# Minibinder substitutions against a CopG-family ribbon-helix-helix protein

A binder for this site faces many acidic side chains, interspersed with basic residues, exposed backbone and small nonpolar patches. The surface spans helices, strands and loops of a CopG-family ribbon-helix-helix protein from Oceanospirillaceae.

Target sequence: MPDSKINSLLDELEHRAKRAANEREVTLKVDQEDLIRLRALAEVYGLSVDELTACLLHNILMEVEEKLPYRAGKKIIRVEDDDPVYEDIGPTPRYLEAKRRFEKDCA

Starting binder, a three-helix design of 67 residues: SRLERFRRRLRRLEREAEGLRSPDDRRLARSRIRHAQRALNSGEVSSPAAARYLANQVRHLLDFLRQ

All structures and binding effects here are model predictions, not laboratory findings. Each mutant is built on and compared with the baseline, the best design up to that point. Substitutions are always in the binder, and target residues are identified as such.

## R5Y+R27E

R5, in helix 1, forms a salt bridge with target D83 and hydrogen-bonds to the target's D81 backbone. R27, in helix 2, lies against target M62 and pairs with target E65 and E66.

The mutant underperforms the baseline in silico by a wide margin. It cannot be placed reliably on the target, so its contacts are unknown. Removing two positive charges and pointing a carboxylate at glutamates is a plausible cause.

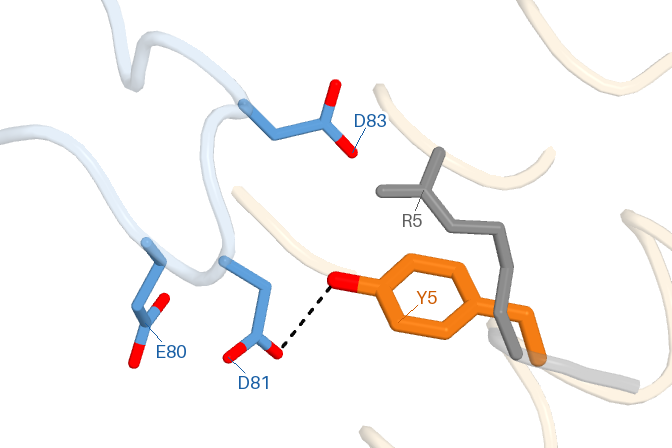
R5Y near target E80, D81 and D83, with the old side chain gray, the new one orange and target residues blue. Dashes in these pictures mark polar contacts in a single prediction; the description keeps to bonds found in a majority of the models.

## D24S+Q57F

D24, in helix 2, pairs with target K99 but sits near the like charge of target E65. Q57, in helix 3, rests against target Y70.

In silico, this pair underperforms. S24 only grazes target K99, while F57 keeps the Y70 contact without adding a partner. The lost salt bridge may matter, as may binder F64 losing its packing against target R100.

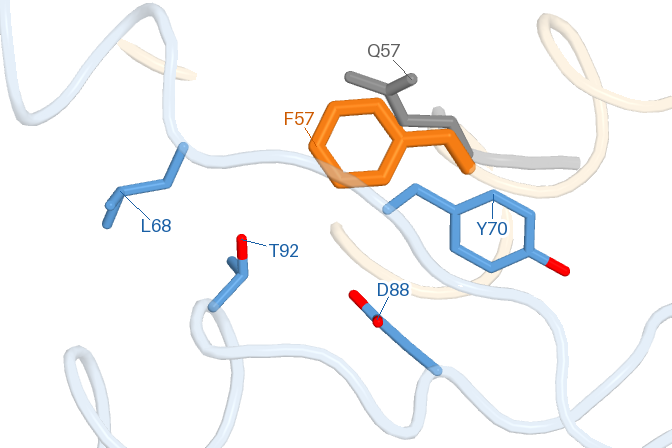
Q57F with target L68, Y70, D88 and T92.

## L13Y

L13, in helix 1, makes only marginal contact with target E80.

The mutant outperforms the starting design in silico and becomes the baseline. Y13 lies against target E80 and hydrogen-bonds to it. Tyrosine probably helps by combining reach with a hydroxyl donor, which leucine lacks. Nearby, binder R52 gains a salt bridge to target D83 as R5 loses one.

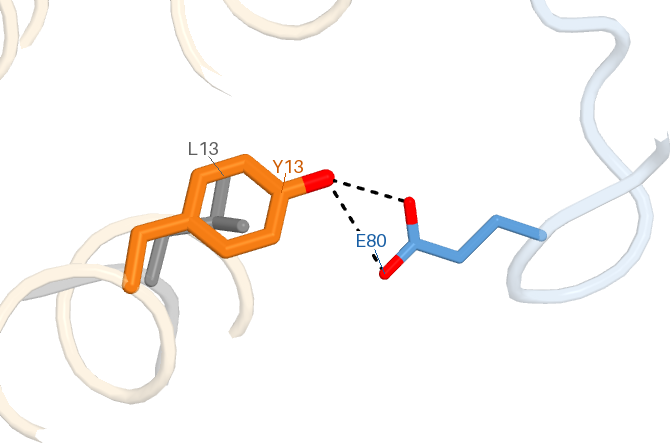
L13Y beside target E80.

## H35Q+H60N

H35, in helix 2, has no stable partner. H60, in helix 3, touches target Y70, I77, V85, E87 and D88 and hydrogen-bonds to the target's Y86 backbone.

Together the substitutions outperform the baseline in silico, and both are carried forward. Q35 bonds to the backbone of target E66. N60 gives up most of the histidine's packing but bonds to the backbone of both target Y86 and D88. Neutral amides appear well suited to this exposed backbone, though either could account for the gain.

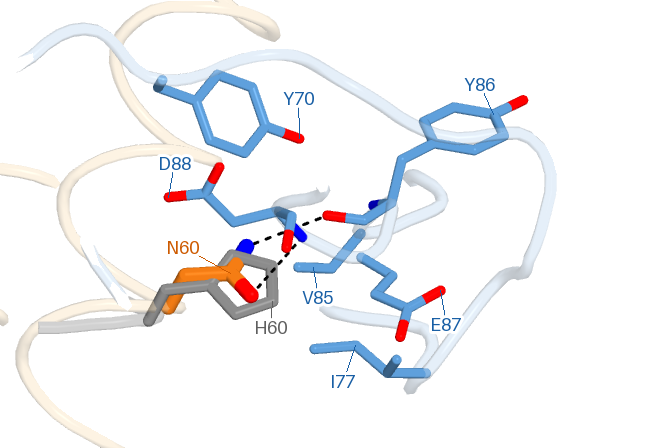
H60N among target Y70, I77, V85, Y86, E87 and D88.

## Y13H+R27Q

Y13 provides packing and a hydrogen bond at target E80, and R27 contacts target M62, E65 and E66.

The combination underperforms in silico. H13 retains the hydrogen bond without the packing, and Q27 finds no lasting partner. The missing salt bridges are a likely cost, but the smaller ring could also contribute.

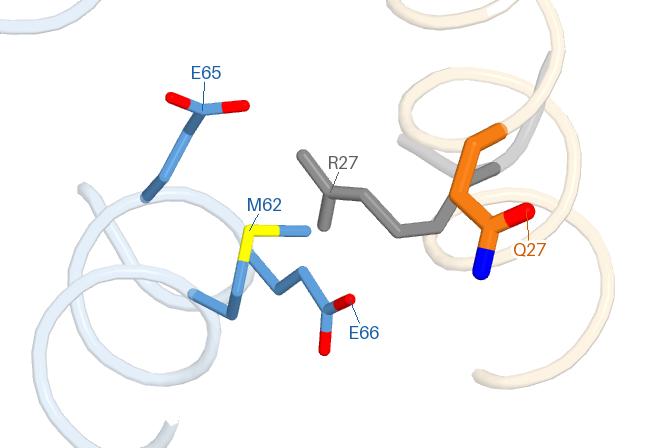
R27Q near target M62, E65 and E66.

## R27M+N60D

R27 combines nonpolar contact at target M62 with salt bridges to target E65 and E66. N60 bonds to the target backbone at Y86 and D88.

This mutant underperforms badly in silico. M27 preserves only the M62 contact. D60 loses the Y86 bond and puts a negative charge beside target D88. Both changes presumably worsen the charge match with an acidic surface.

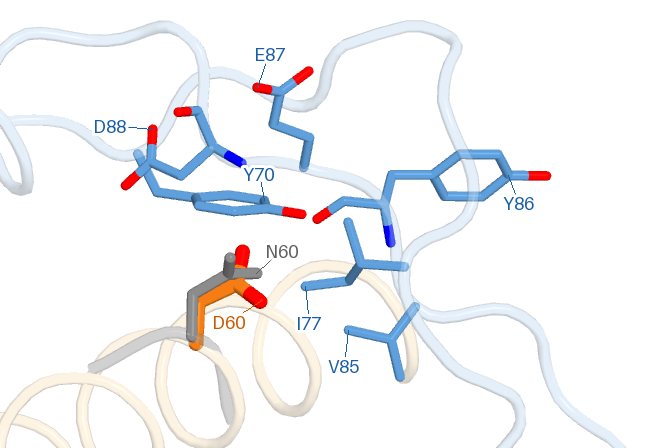
N60D with target Y70, I77, V85, Y86, E87 and D88.

## R59L

R59, in helix 3, pairs with target E80 and lies against target V85 and R78, despite sharing the latter's charge.

Leucine underperforms arginine here in silico. It touches all three target residues but cannot form a salt bridge, and binder Y13 loses its packing against E80. The ion pair seems worth more than relief from the neighbouring positive charge.

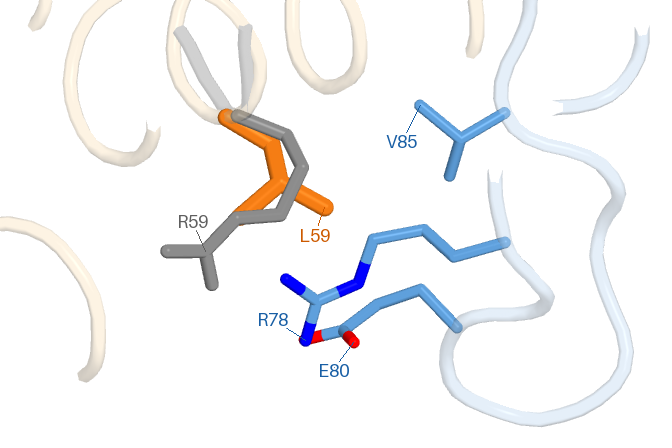
R59L against target R78, E80 and V85.

## R32E+F64L

R32, in helix 2, hydrogen-bonds to the backbone of target E65, E66 and L68. F64, in helix 3, covers target L96, E97 and R100.

The result is a mutant that underperforms in silico. E32 cannot donate those hydrogen bonds and only brushes target E66 and K67. L64 shifts its packing to target P93 and L96 while keeping a backbone bond to R100. Either the missing donor or the loss of the aromatic ring could be responsible.

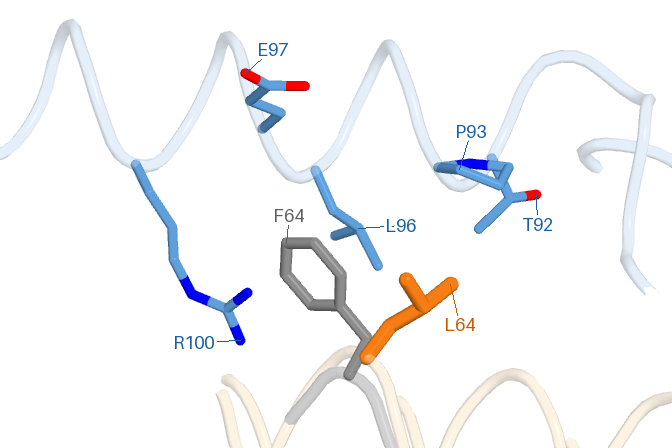
F64L with target T92, P93, L96, E97 and R100.

## R32K+N60Q

R32 bonds to the target backbone at E65, E66 and L68, and N60 does so at Y86 and D88.

Although conservative, the substitutions underperform in silico. K32 loses the bond to target E65. The longer Q60 touches target Y70, I77, E87 and D88 but drops asparagine's backbone bonds. This suggests that donor geometry matters beyond charge or functional group.

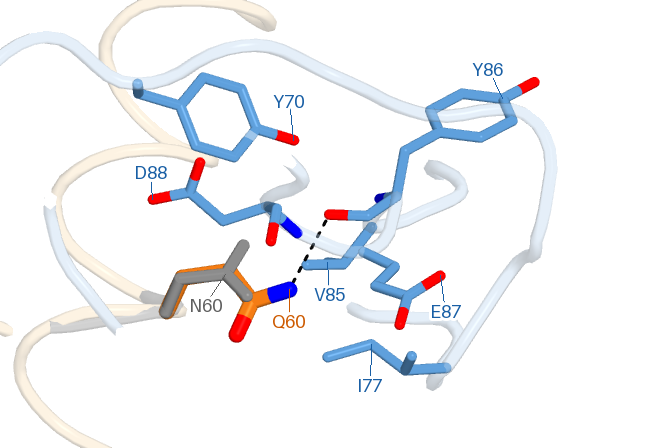
N60Q among target Y70, I77, V85, Y86, E87 and D88.

## L28K

L28, in helix 2, rests against target E65 and E66.

In silico, the lysine mutant underperforms the baseline. K28 keeps contact with target E65, forms no salt bridge and approaches the positive charge of target K99. Binder S31 also loses its packing against target E66. Leucine's nonpolar bulk apparently fits better, even beside glutamates.

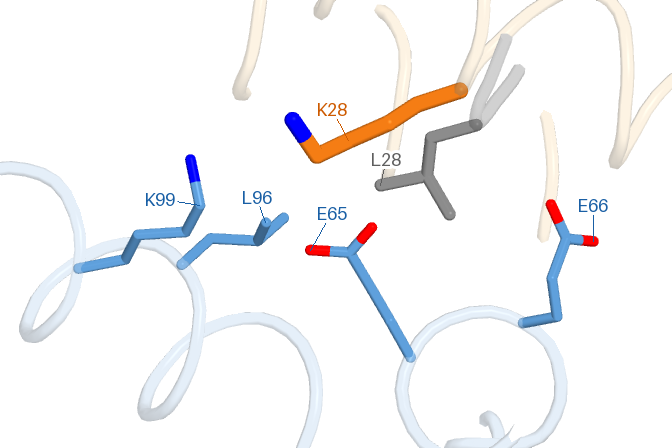
L28K with target E65, E66, L96 and K99.

## R9E+S31N

R9, in helix 1, pairs with target D81 and D83 and bonds to the target's E80 backbone. S31, in helix 2, hydrogen-bonds to target E66.

The double mutant underperforms sharply in silico. N31 keeps serine's contacts, whereas E9 faces the like charges of target E80 and D81, and binder Y13 loses its hold on E80. Charge reversal is the likelier cause, although it is not tested alone.

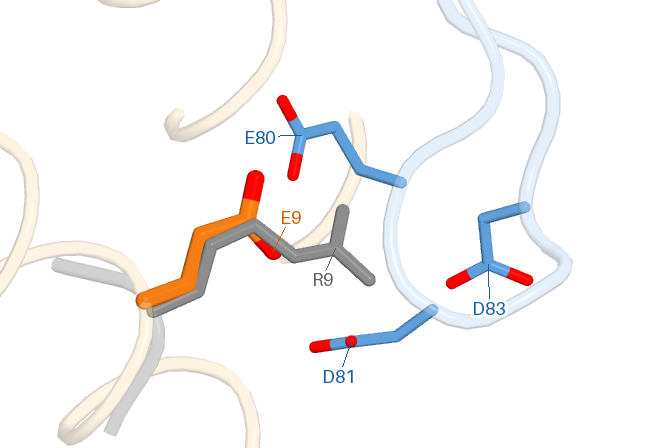
R9E near target E80, D81 and D83.

## S31E

S31 sits against target E66 and shares a hydrogen bond with it.

This mutant roughly matches the baseline in silico and is not kept. E31 still touches target E66, but a like-charge approach replaces the hydrogen bond. The contacts do not explain why this costs so little.

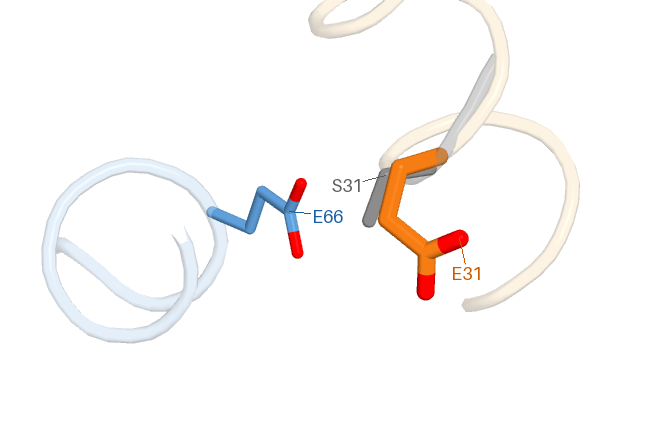
S31E beside target E66.

## R32Y+R52L

R32 bonds to the backbone of target E65, E66 and L68. R52, in helix 3, pairs with target D83 and touches target P84.

The mutant outperforms the baseline in silico, and both substitutions are retained. Y32 bonds to the backbone of target E65, K67 and L68 and lies against E66. L52 replaces the salt bridge with simple contact at target D83. Position 32 evidently can serve without a positive charge, but the gain cannot be assigned to either substitution.

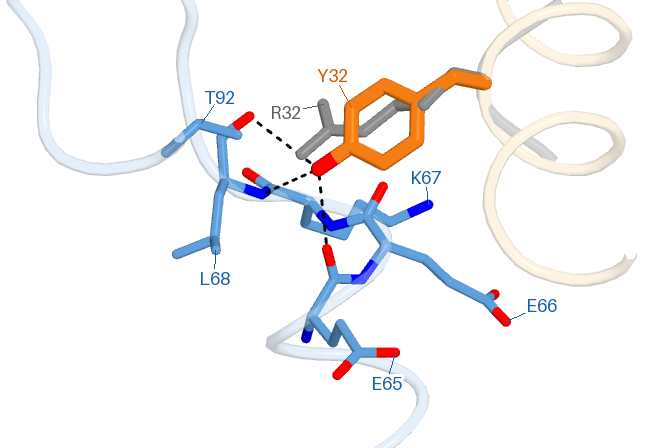
R32Y with target E65, E66, K67, L68 and T92.

## L28A+D63S

L28 covers target E65 and E66, while D63, in helix 3, forms a salt bridge with target R78.

With both side chains shortened, the design underperforms in silico. A28 scarcely reaches target E65, and S63 offers target R78 only a neutral hydrogen bond. Reduced packing and the lost ion pair may each play a part.

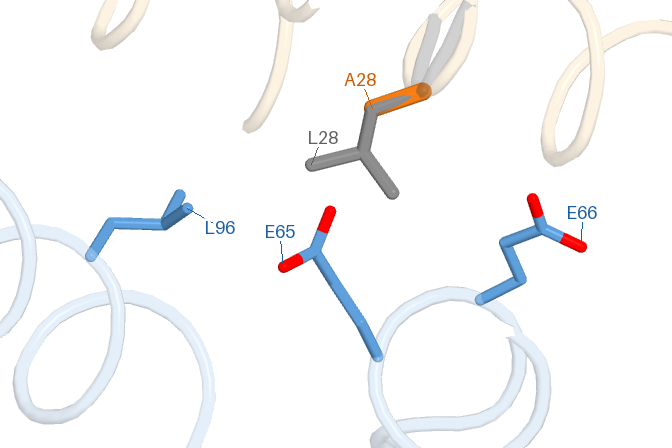
L28A near target E65, E66 and L96.

## L65R+Q67R

Binder L65, at the end of helix 3, and binder Q67, in the tail, each hydrogen-bond through their backbone to target R100.

These arginines underperform by a large margin in silico. R67 keeps its backbone bond, but R65 has almost no contact with target R100. Added positive charge near that arginine may be unfavorable, or the helix end may be disturbed. The small contact changes do not account for so large a drop.

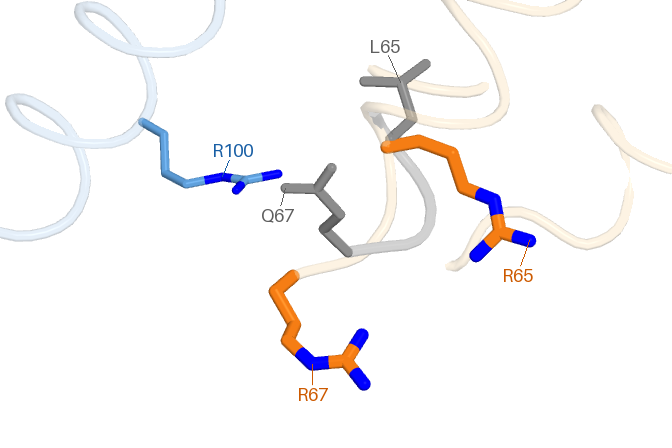
L65R and Q67R beside target R100.

## Y53W+R59N

Y53, in helix 3, lies against target Y70 and A72 and bonds to the Y70 backbone. R59 pairs with target E80 and touches target R78 and V85.

The pair underperforms the baseline in silico. W53 retains only the packing against target Y70. N59 hydrogen-bonds to target R78 and E80 but, like leucine, gives up the salt bridge. That loss and the missing tyrosine hydroxyl are both plausible causes.

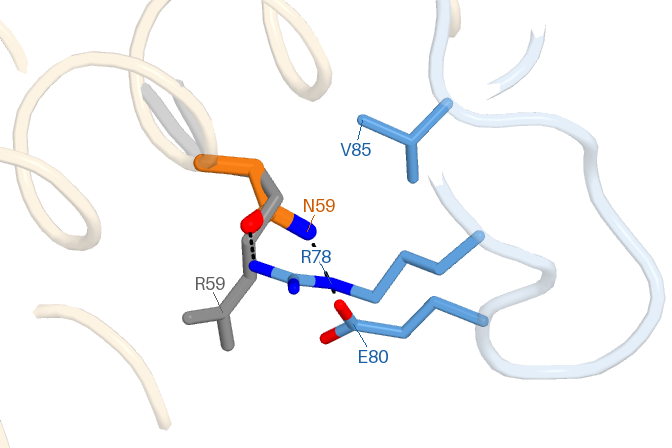
R59N with target R78, E80 and V85.

## L13Y+R32Y+H35Q+R52L+H60N

The best design overall carries these five substitutions. It far outperforms the starting binder in silico, and its interface is predicted with confidence.

Final binder: SRLERFRRRLRRYEREAEGLRSPDDRRLARSYIRQAQRALNSGEVSSPAAALYLANQVRNLLDFLRQ

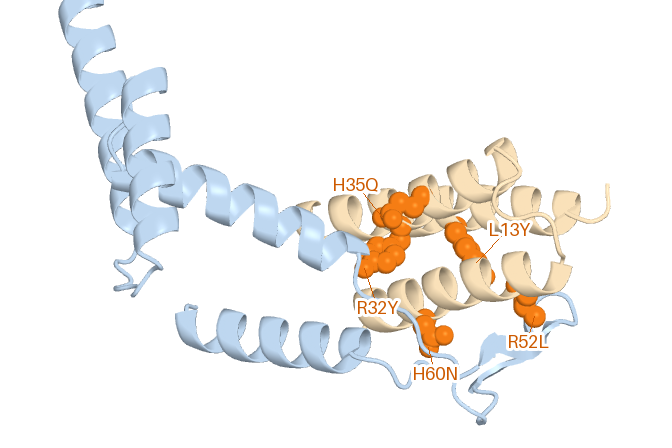
The final complex, with the target pale blue, the binder pale orange and side chains that differ from the start shown as orange spheres.

## What the predictions favor at this site

The predictions favor positive charge where it forms salt bridges: binder R5, R9, R12 and R59 against target E80, D81 and D83, and binder R27 against target E65 and E66. Binder D24 and D63 supply the opposite charge for target K99 and R78. Of these, only R59 is tested alone.

Exposed target backbone appears to suit well-placed donors, here binder Y32, Q35, Y53, N56 and N60. Binder Y13 adds packing and a hydrogen bond at target E80, and is the only gain traced to one substitution. Nonpolar bulk is favored at binder L28, while binder F64 covers the target helix around L96.

The models argue against acidic residues at binder positions 9, 27, 32 and 60, lysine at 28, and arginines at 65 and 67, though most of this evidence comes from paired substitutions. Charge matching is not a universal rule: position 31 tolerates glutamate, and the best design gives up the arginines at 32 and 52.